The target was a DUF6922 domain-containing protein from the Microgenomates group.

Target sequence: MSKAKIKSTKLPGFLRDYFWDVRFDELDIKKSRFFVLKRVLDRADTGALRWLLRNYNTKEIVEVLYTTRDISQVTANFWTDYLKLDRKKVICLQKPHSPIQWGLSS

Starting antibody Fv, with the heavy chain (HC) and light chain (LC) each numbered sequentially: VH: QVQLVESGGGVVRPGRSLRLSCAASGFTFSKSSMNWVRQAPGKGLEWVAYISKNGDEKYYRDSVKGRFTISRDDSKNTLYLQMNSLRTEDTAVYYCARNSRGGGKKKFPFDPIDVWGLGTTVTVSS VL: DIVMTQSPLSLSVTPGEPASISCRSSQSLLENNIISFLDWYLQKPGHSPQLLIYLGKMRASGVPDRFSGSGSGTEYTLKISRVEAEDVGVYYCMQIFEYPLTFGQGTKLEIK

Modelled complex:
């Protein structure tokens, strides 16, 4: 059988609003994995969460959490608590990646 | 403050129609998906229908498919439920309910159903 | 459709004592061995439901620490470490794994 009917690795249309700053139709589930995970982990509603978990494994999710600062602390705290991750390895929970902001009331 | 107010309930004969409305205030309506949930007298909660933020996805419980239509008008901050071919088993209090990331200091990254309206009563009797 | 079964259906508790409510699903609600798609609600007498626990174990904003959720797969538990008078009402689990969303039949909690 030919491979002409291989399932698409394109993102489903309902995710378009998450990717306002790039060419959405050029995103690929595998090739754009890090960027897609980073964006969706931080912003997903429940439907996008279901999609994310059906398309990426635990190692891929944890890799993103351990290697990026570009996720909100709320999101990072949620995943760290939920997965019982080592907080020392979750980069955006480390002090001080933004030292100017500490204690400032200006 | 976040508020959902349902209206349009009433007493009708089987086979008739009603349209429920849910007026939303205190949040950005267009950023929330919405649900209808009902509760028959003395009974438990029963999910009825869902509509996505942009209205592209709609889901229904099987017993209302083809009879009920969920819709939204973001310019009026209003959710609707059109109920056709009503049956006595549709008798219930109908709640609208939003999905949201929650408020307060511990926001969460996903959108559970967090705020419910006060409900509007639909009675279908011969 | 995923059937949600709660037990007990009714519970009478002395104030200050613990309470435990079970919820069983007809299929696993655990996706990718990571997230359980199960929420808990309380409906106090004369009120609309309120969210207590989301995704199996996460407390919603403003919910006291005495409430906790646990479980995985097809078995989930809501625990109240010390029941207070304000905890009276009907507790519902709801699966959010797939549409149609479905509730358990409810567990009525009363004070002795």
């Amino acid at each position: 059988m030919s491979k002409a009917k291989i399932k698409s690795t394109k993102l489903p249309g309902f995710l378009r609003d998450y990717f306002w700053d790039v060419r959405f139709d050029e995103l690929d589930i595998k090739k754009s994995r890090f960027f897609v995970l980073k964006r969706v982990l931080d912003r997903a509603d429940t439907g996008a969460l279901r999609w994310l978990l059906r398309n990426y494994n635990t190692k891929e999710i944890v890799e993103v959490l351990y290697t990026t600062r570009d996720i909100s602390q709320v999101t990072a705290n949620f995943w760290t608590d939920y997965l019982k991750l080592d907080r020392k390895k979750v980069i955006c929970l480390q002090k001080p990646h933004s030292p100017i902001q500490w204690g400032l009331s200006s | 403050q976040v508020q959902l107010v349902e209206s349009g309930g009433g007493v009708v004969r089987p086979g008739r129609s009603l349209r429920l409305s849910c007026a939303a205030s205190g949040f950005t309506f267009s950023k929330s998906s919405m649900n209808w949930v009902r509760q028959a007298p003395g009974k438990g909660l029963e999910w009825v229908a869902y509509i996505s933020k942009n209205g592209d996805e709609k889901y229904y419980r099987d017993s209302v498919k083809g009879r009920f239509t969920i819709s939204r008008d973001d310019s009026k901050n209003t959710l609707y439920l059109q109920m056709n071919s009503l049956r006595t088993e549709d008798t219930a209090v109908y709640y609208c309910a939003r999905n949201s990331r929650g408020g307060g200091k511990k926001k969460f990254p996903f959108d559970p159903i967090d705020v419910w309206g006060l409900g509007t009563t639909v009675t279908v009797s011969s | 459709d995923i059937v949600m079964t709660q037990s007990p259906l009714s519970l009478s508790v002395t104030p200050g004592e613990p309470a435990s409510i079970s919820c069983r699903s007809s299929q696993s609600l655990l996706e990718n061995n990571i997230i359980s798609f199960l929420d808990w609600y309380l409906q106090k007498p004369g009120h609309s439901p309120q969210l207590l626990i989301y995704l199996g174990k996460m407390r919603a904003s403003g919910v006291p620490d005495r409430f906790s959720g646990s479980g995985s797969g097809t078995e989930y538990t809501l625990k109240i470490s010390r029941v207070e008078a304000e905890d009276v009402g009907v507790y519902y689990c709801m699966q959010i794994f797939e549409y149609p969303l479905t509730f358990g039949q409810g567990t009525k909690l009363e004070i002795k």

All structures and binding outcomes here were computed, and none has been checked by experiment.

## Design 1: LC F37W

In the LC F37W variant, predicted recognition of the target was better than in the starting Fv. LC Phe37, in CDR-L1, lay against target Thr46, Leu49, Arg50 and Leu53, and tryptophan kept the same neighbors. Its larger ring may have covered this helical patch more fully. Elsewhere, HC Phe110 shifted from target Leu49, Phe78 and Trp79 toward Thr46. This design became the running best.

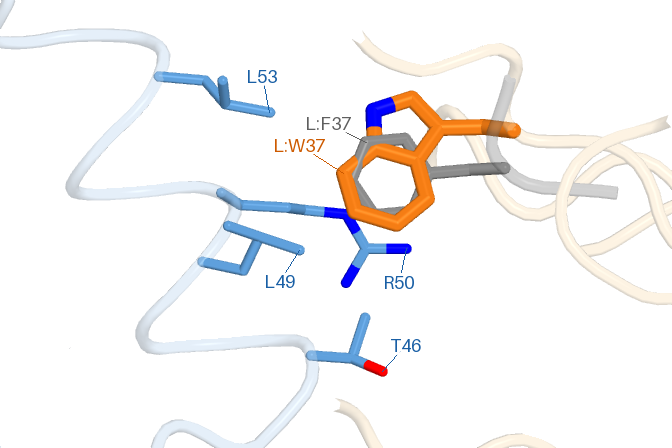
LC F37W, with the old side chain in gray, the new one in orange and target Thr46, Leu49, Arg50 and Leu53 in blue. These views use one predicted model apiece and draw its polar contacts as dashes; the text follows the consensus of the predictions, so the two can differ.

## Design 2: LC S36M

As a result of LC S36M, predicted affinity was neither gained nor lost. Both serine and methionine at this CDR-L1 position hydrogen-bonded to target Tyr82 through their backbone, which probably explains why the side chain mattered little. The mutation was not kept.

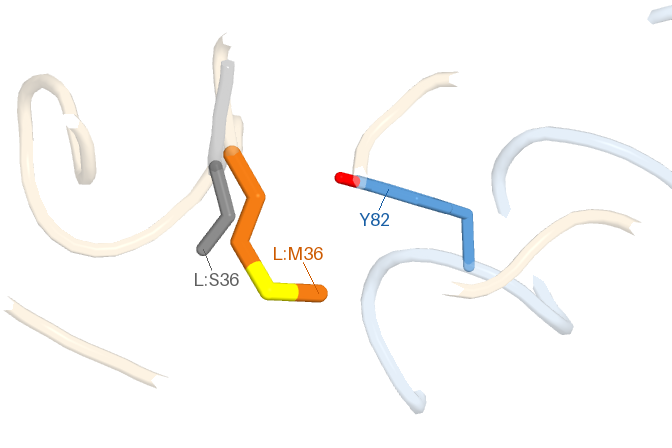
LC S36M beside target Tyr82.

## Design 3: HC D111L/LC F97W

When it came to HC D111L/LC F97W, modeled binding got worse. HC Asp111, in CDR-H3, had hydrogen-bonded to both the side chain and backbone of target Thr46. Leucine removed a close approach of like charges with target Asp45 but gave up those bonds. In CDR-L3, LC Trp97 made a backbone hydrogen bond to target Arg50, which phenylalanine had only grazed. The lost bonds are a plausible cause, though neither mutation was tried alone. Both were dropped.

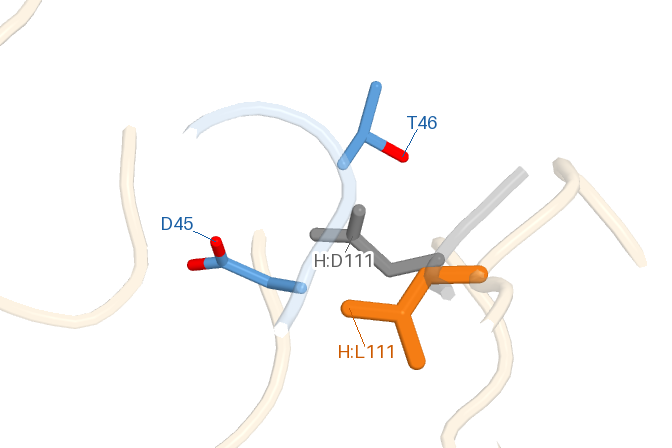
HC D111L with target Asp45 and Thr46.

## Design 4: HC F110Y

The HC F110Y variant was predicted to be a better binder than the running best. Either ring at this CDR-H3 position rested against target Thr46, while neighboring HC Pro109 moved from target Phe78 to Leu49. A hydroxyl might suit this partly polar spot, but tyrosine showed no new hydrogen bond, so the contacts left the gain unexplained. HC F110Y was carried forward alongside LC F37W.

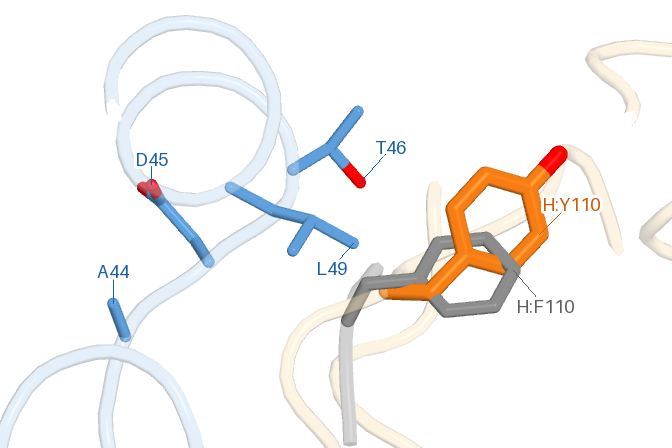
HC F110Y among target Ala44, Asp45, Thr46 and Leu49.

## Design 5: HC K105G

In the HC K105G variant, computed recognition of the target was intact. Neither lysine nor glycine at this CDR-H3 position made lasting contact with the target, so the long, charged side chain appeared dispensable. The running best stayed as it was.

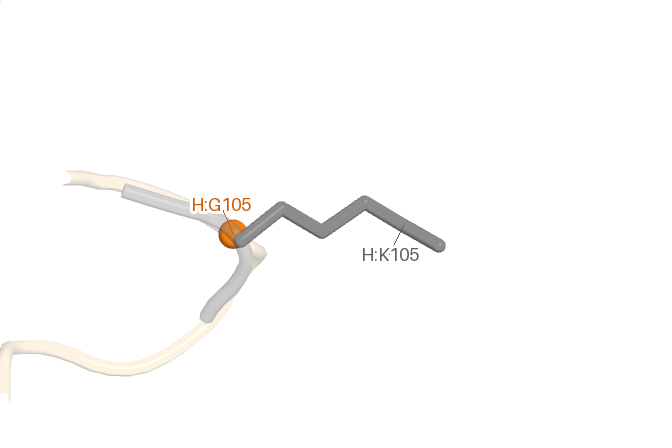
HC K105G, with no target residue near enough to be drawn.

## Design 6: LC Y54D

With LC Y54D, some predicted affinity was lost. This framework tyrosine only brushed target Phe78, and aspartate made no steady contact. HC Phe108 also lost touch with target Phe78, as did HC Pro109 with target Leu49. The tyrosine may have helped support CDR-H3 beside this hydrophobic surface, a role a small charged residue would fill poorly. Tyrosine was retained.

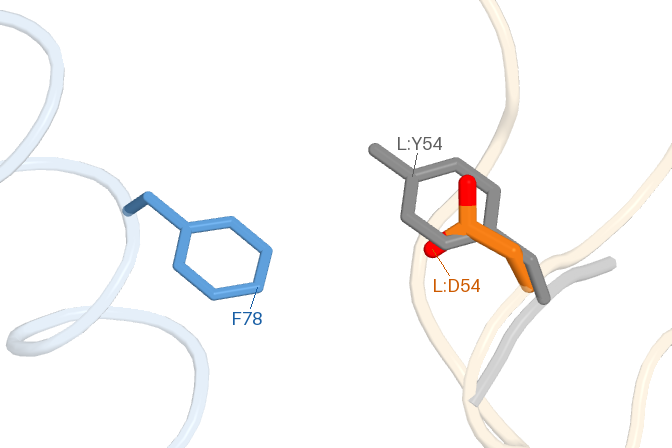
LC Y54D near target Phe78.

## Design 7: LC L55Y

As for LC L55Y, modeled binding got much worse. LC Leu55, in CDR-L2, sat against target Tyr82 and hydrogen-bonded to it through the backbone. Tyrosine preserved this, reached target Leu49 and Phe78, and added a hydrogen bond to target Thr46.

However, CDR-H3 contacts changed too: HC Phe108 lost target Phe78, and HC Pro109 traded target Leu49 and Trp79 for Val74, Thr75 and Phe78. The bulkier ring may have crowded that loop, costing more than its new contacts provided. Leucine stayed.

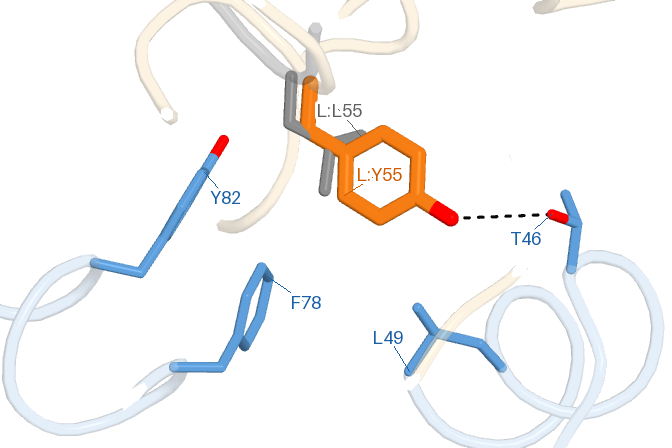
LC L55Y with target Thr46, Leu49, Phe78 and Tyr82.

## Design 8: LC S36Y/K57W

The LC S36Y/K57W variant was a worse predicted binder than the running best. LC Tyr36 kept the backbone hydrogen bond to target Tyr82. In CDR-L2, LC Trp57 still touched that tyrosine but lacked the hydrogen bond lysine had made to its backbone. A flexible amine probably reaches that backbone more easily than a rigid indole, although the two mutations' effects could not be separated. Neither was kept.

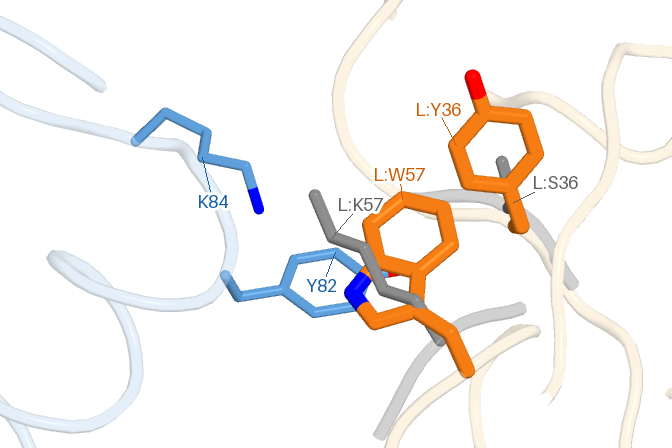
LC S36Y/K57W beside target Tyr82 and Lys84.

## Design 9: LC N33S/W37D

In the LC N33S/W37D variant, predicted recognition was far poorer. In CDR-L1, LC Asn33 had only skimmed target Thr58, whereas LC Trp37 had covered target Thr46, Leu49, Arg50 and Leu53. Neither replacement held a steady contact, and HC Asp111 lost hydrogen bonds to target Thr46. Swapping a large ring for a carboxylate beside leucines was the likelier cause, though it was not tested alone. The pair was discarded.

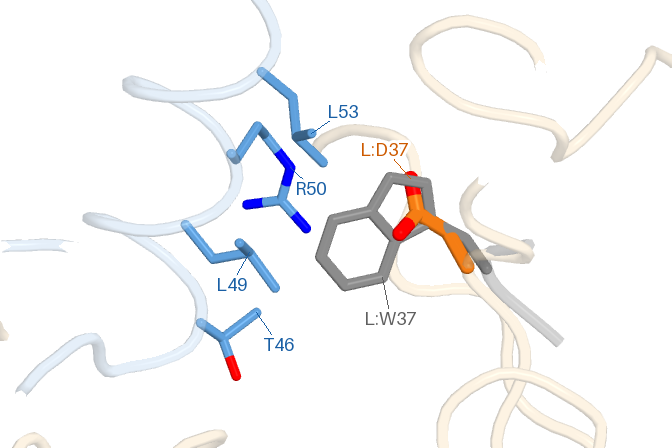
LC W37D facing target Thr46, Leu49, Arg50 and Leu53.

## Design 10: HC Y110A

As a result of HC Y110A, computed affinity fell. Tyrosine had leaned on target Thr46, while alanine only just reached target Ala44. A methyl group was presumably too small to fill the space, and HC Tyr110 remained in the running best.

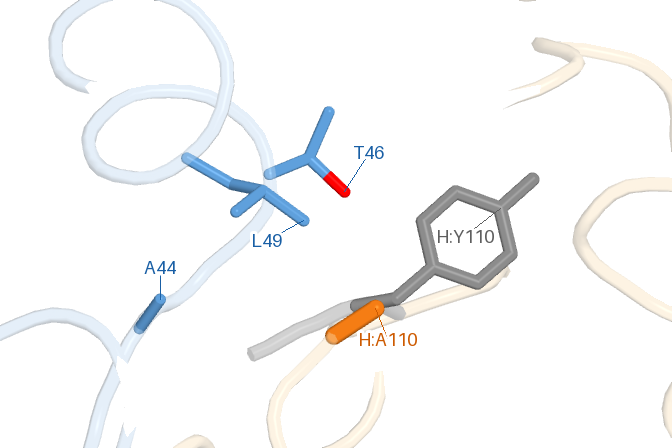
HC Y110A with target Ala44, Thr46 and Leu49.

## Design 11: HC D111R

When it came to HC D111R, predicted binding got much worse. Arginine lay against target Asp45 without forming a salt bridge. Its backbone still hydrogen-bonded to target Thr46, but the bonds made by the aspartate side chain were gone. Together with design 3, this suggested that a short hydrogen-bond acceptor mattered more here than complementing the nearby charge. Aspartate was retained.

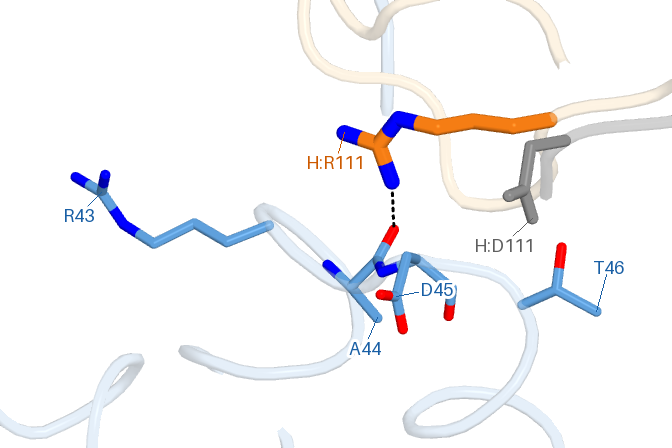
HC D111R beside target Arg43, Ala44, Asp45 and Thr46.

## Design 12: HC F108V

The HC F108V variant was expected to bind about as well as the running best. Valine maintained this CDR-H3 position's contact with target Phe78, so a smaller hydrophobic side chain seemed sufficient. The mutation was not adopted.

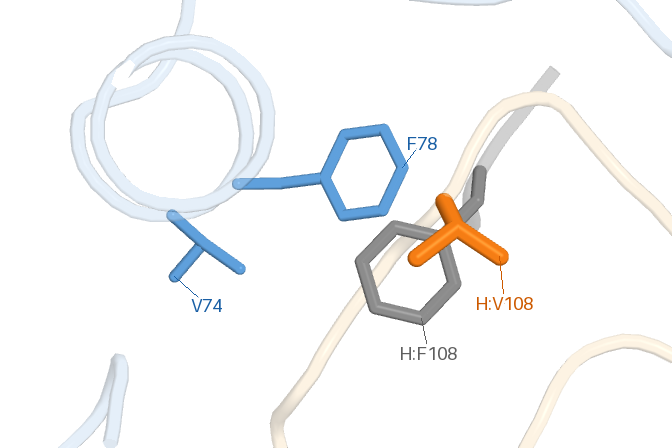
HC F108V near target Val74 and Phe78.

## Design 13: HC K105G/LC I35V

In the HC K105G/LC I35V variant, modeled recognition was better. HC position 105 again made no lasting contact. In CDR-L1, LC Ile35 had touched target Leu49, Leu53, Trp79 and Tyr82, while valine kept only Leu53 and Trp79. Meanwhile, HC Arg101 gained a hydrogen bond to the backbone of target Asp42 and contacts with target Arg43 and Ala44.

HC K105G alone had been neutral in design 5, which pointed to LC I35V, either by itself or in combination with the glycine. The shorter side chain may have let the loops settle differently, but its own contacts did not explain the gain. Both mutations entered the running best.

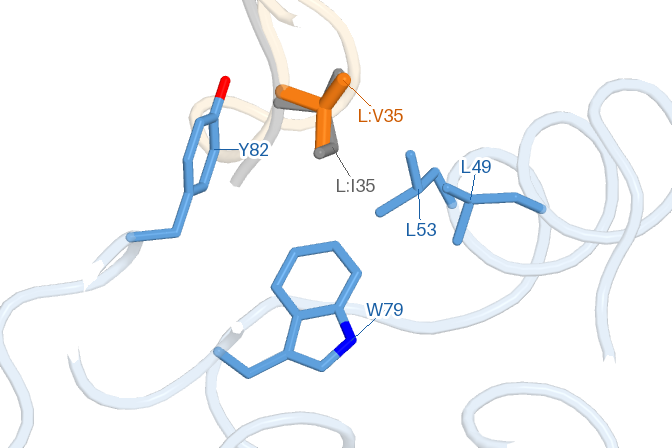
LC I35V with target Leu49, Leu53, Trp79 and Tyr82.

## Design 14: HC E57Y/LC W37F

With HC E57Y/LC W37F, predicted affinity was essentially unchanged. In CDR-H2, HC Tyr57 reached target Phe14, where glutamate had made no steady contact. LC Phe37 kept target Leu49 and Arg50 and exchanged Thr46 for Leu53. Given design 1, the new tyrosine might have offset a cost of the smaller ring, or tryptophan might have mattered less in this background. Neither mutation was kept.

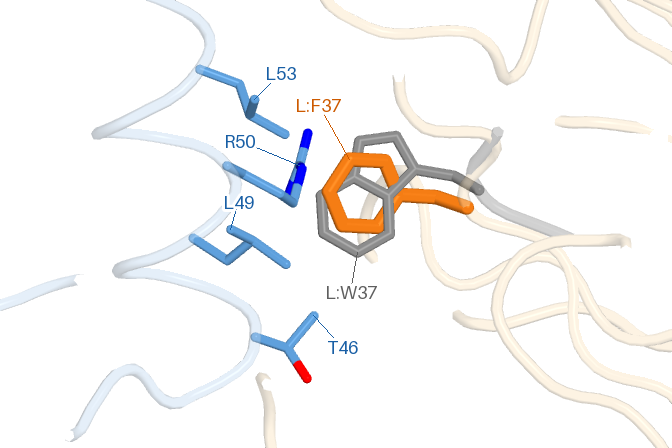
LC W37F against target Thr46, Leu49, Arg50 and Leu53.

## Design 15: HC D56R

As for HC D56R, computed binding stayed where it was. Neither residue at this CDR-H2 position engaged the target steadily, which probably made the charge reversal harmless. It was not carried forward.

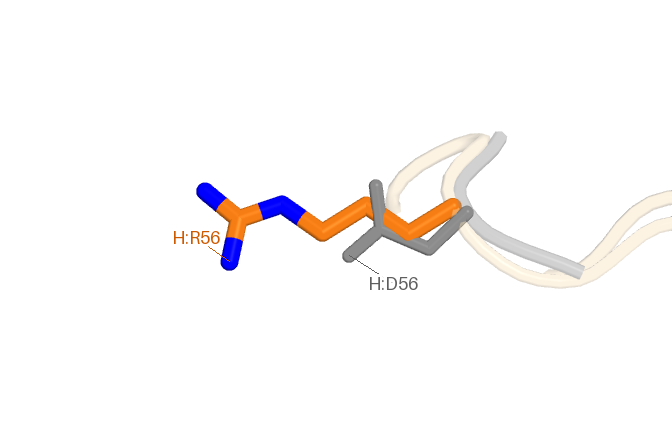
HC D56R, with no target residue close enough to show.

## The overall best and what the predictions favor

Design 13 was the best overall, carrying HC K105G/F110Y and LC I35V/F37W. It was predicted to bind far better than the starting Fv, and its interface was modeled with confidence.

Final sequence: VH: QVQLVESGGGVVRPGRSLRLSCAASGFTFSKSSMNWVRQAPGKGLEWVAYISKNGDEKYYRDSVKGRFTISRDDSKNTLYLQMNSLRTEDTAVYYCARNSRGGGGKKFPYDPIDVWGLGTTVTVSS VL: DIVMTQSPLSLSVTPGEPASISCRSSQSLLENNIVSWLDWYLQKPGHSPQLLIYLGKMRASGVPDRFSGSGSGTEYTLKISRVEAEDVGVYYCMQIFEYPLTFGQGTKLEIK

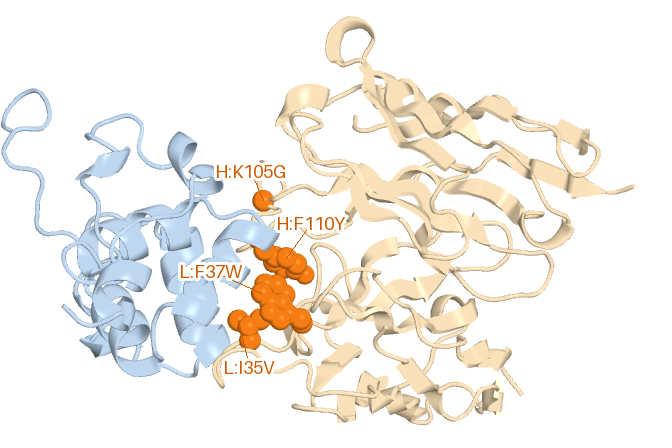
The final complex, with the target in pale blue, the binder in pale orange and the side chains changed from the start as orange spheres.

On the target's hydrophobic helical surface, the predictions favor an aromatic residue, preferably tryptophan, at LC 37, and modest aliphatic ones at LC 35 and 55. They also favor keeping LC Tyr54 near target Phe78, and probably LC Lys57 for its bond to the backbone of target Tyr82. Around target Thr46, they favor tyrosine at HC 110 and aspartate at HC 111. Salt bridges from HC Lys53 to target Asp45 and from LC Glu31 to target Arg54 also featured in the final interface, as did HC Arg101's bonds to the target backbone, though these positions were never varied.

The predictions argue against aspartate in place of the LC aromatics, a bulky ring at LC 55, a tiny residue at HC 110, and giving up HC Asp111's hydrogen bonds for a better charge match.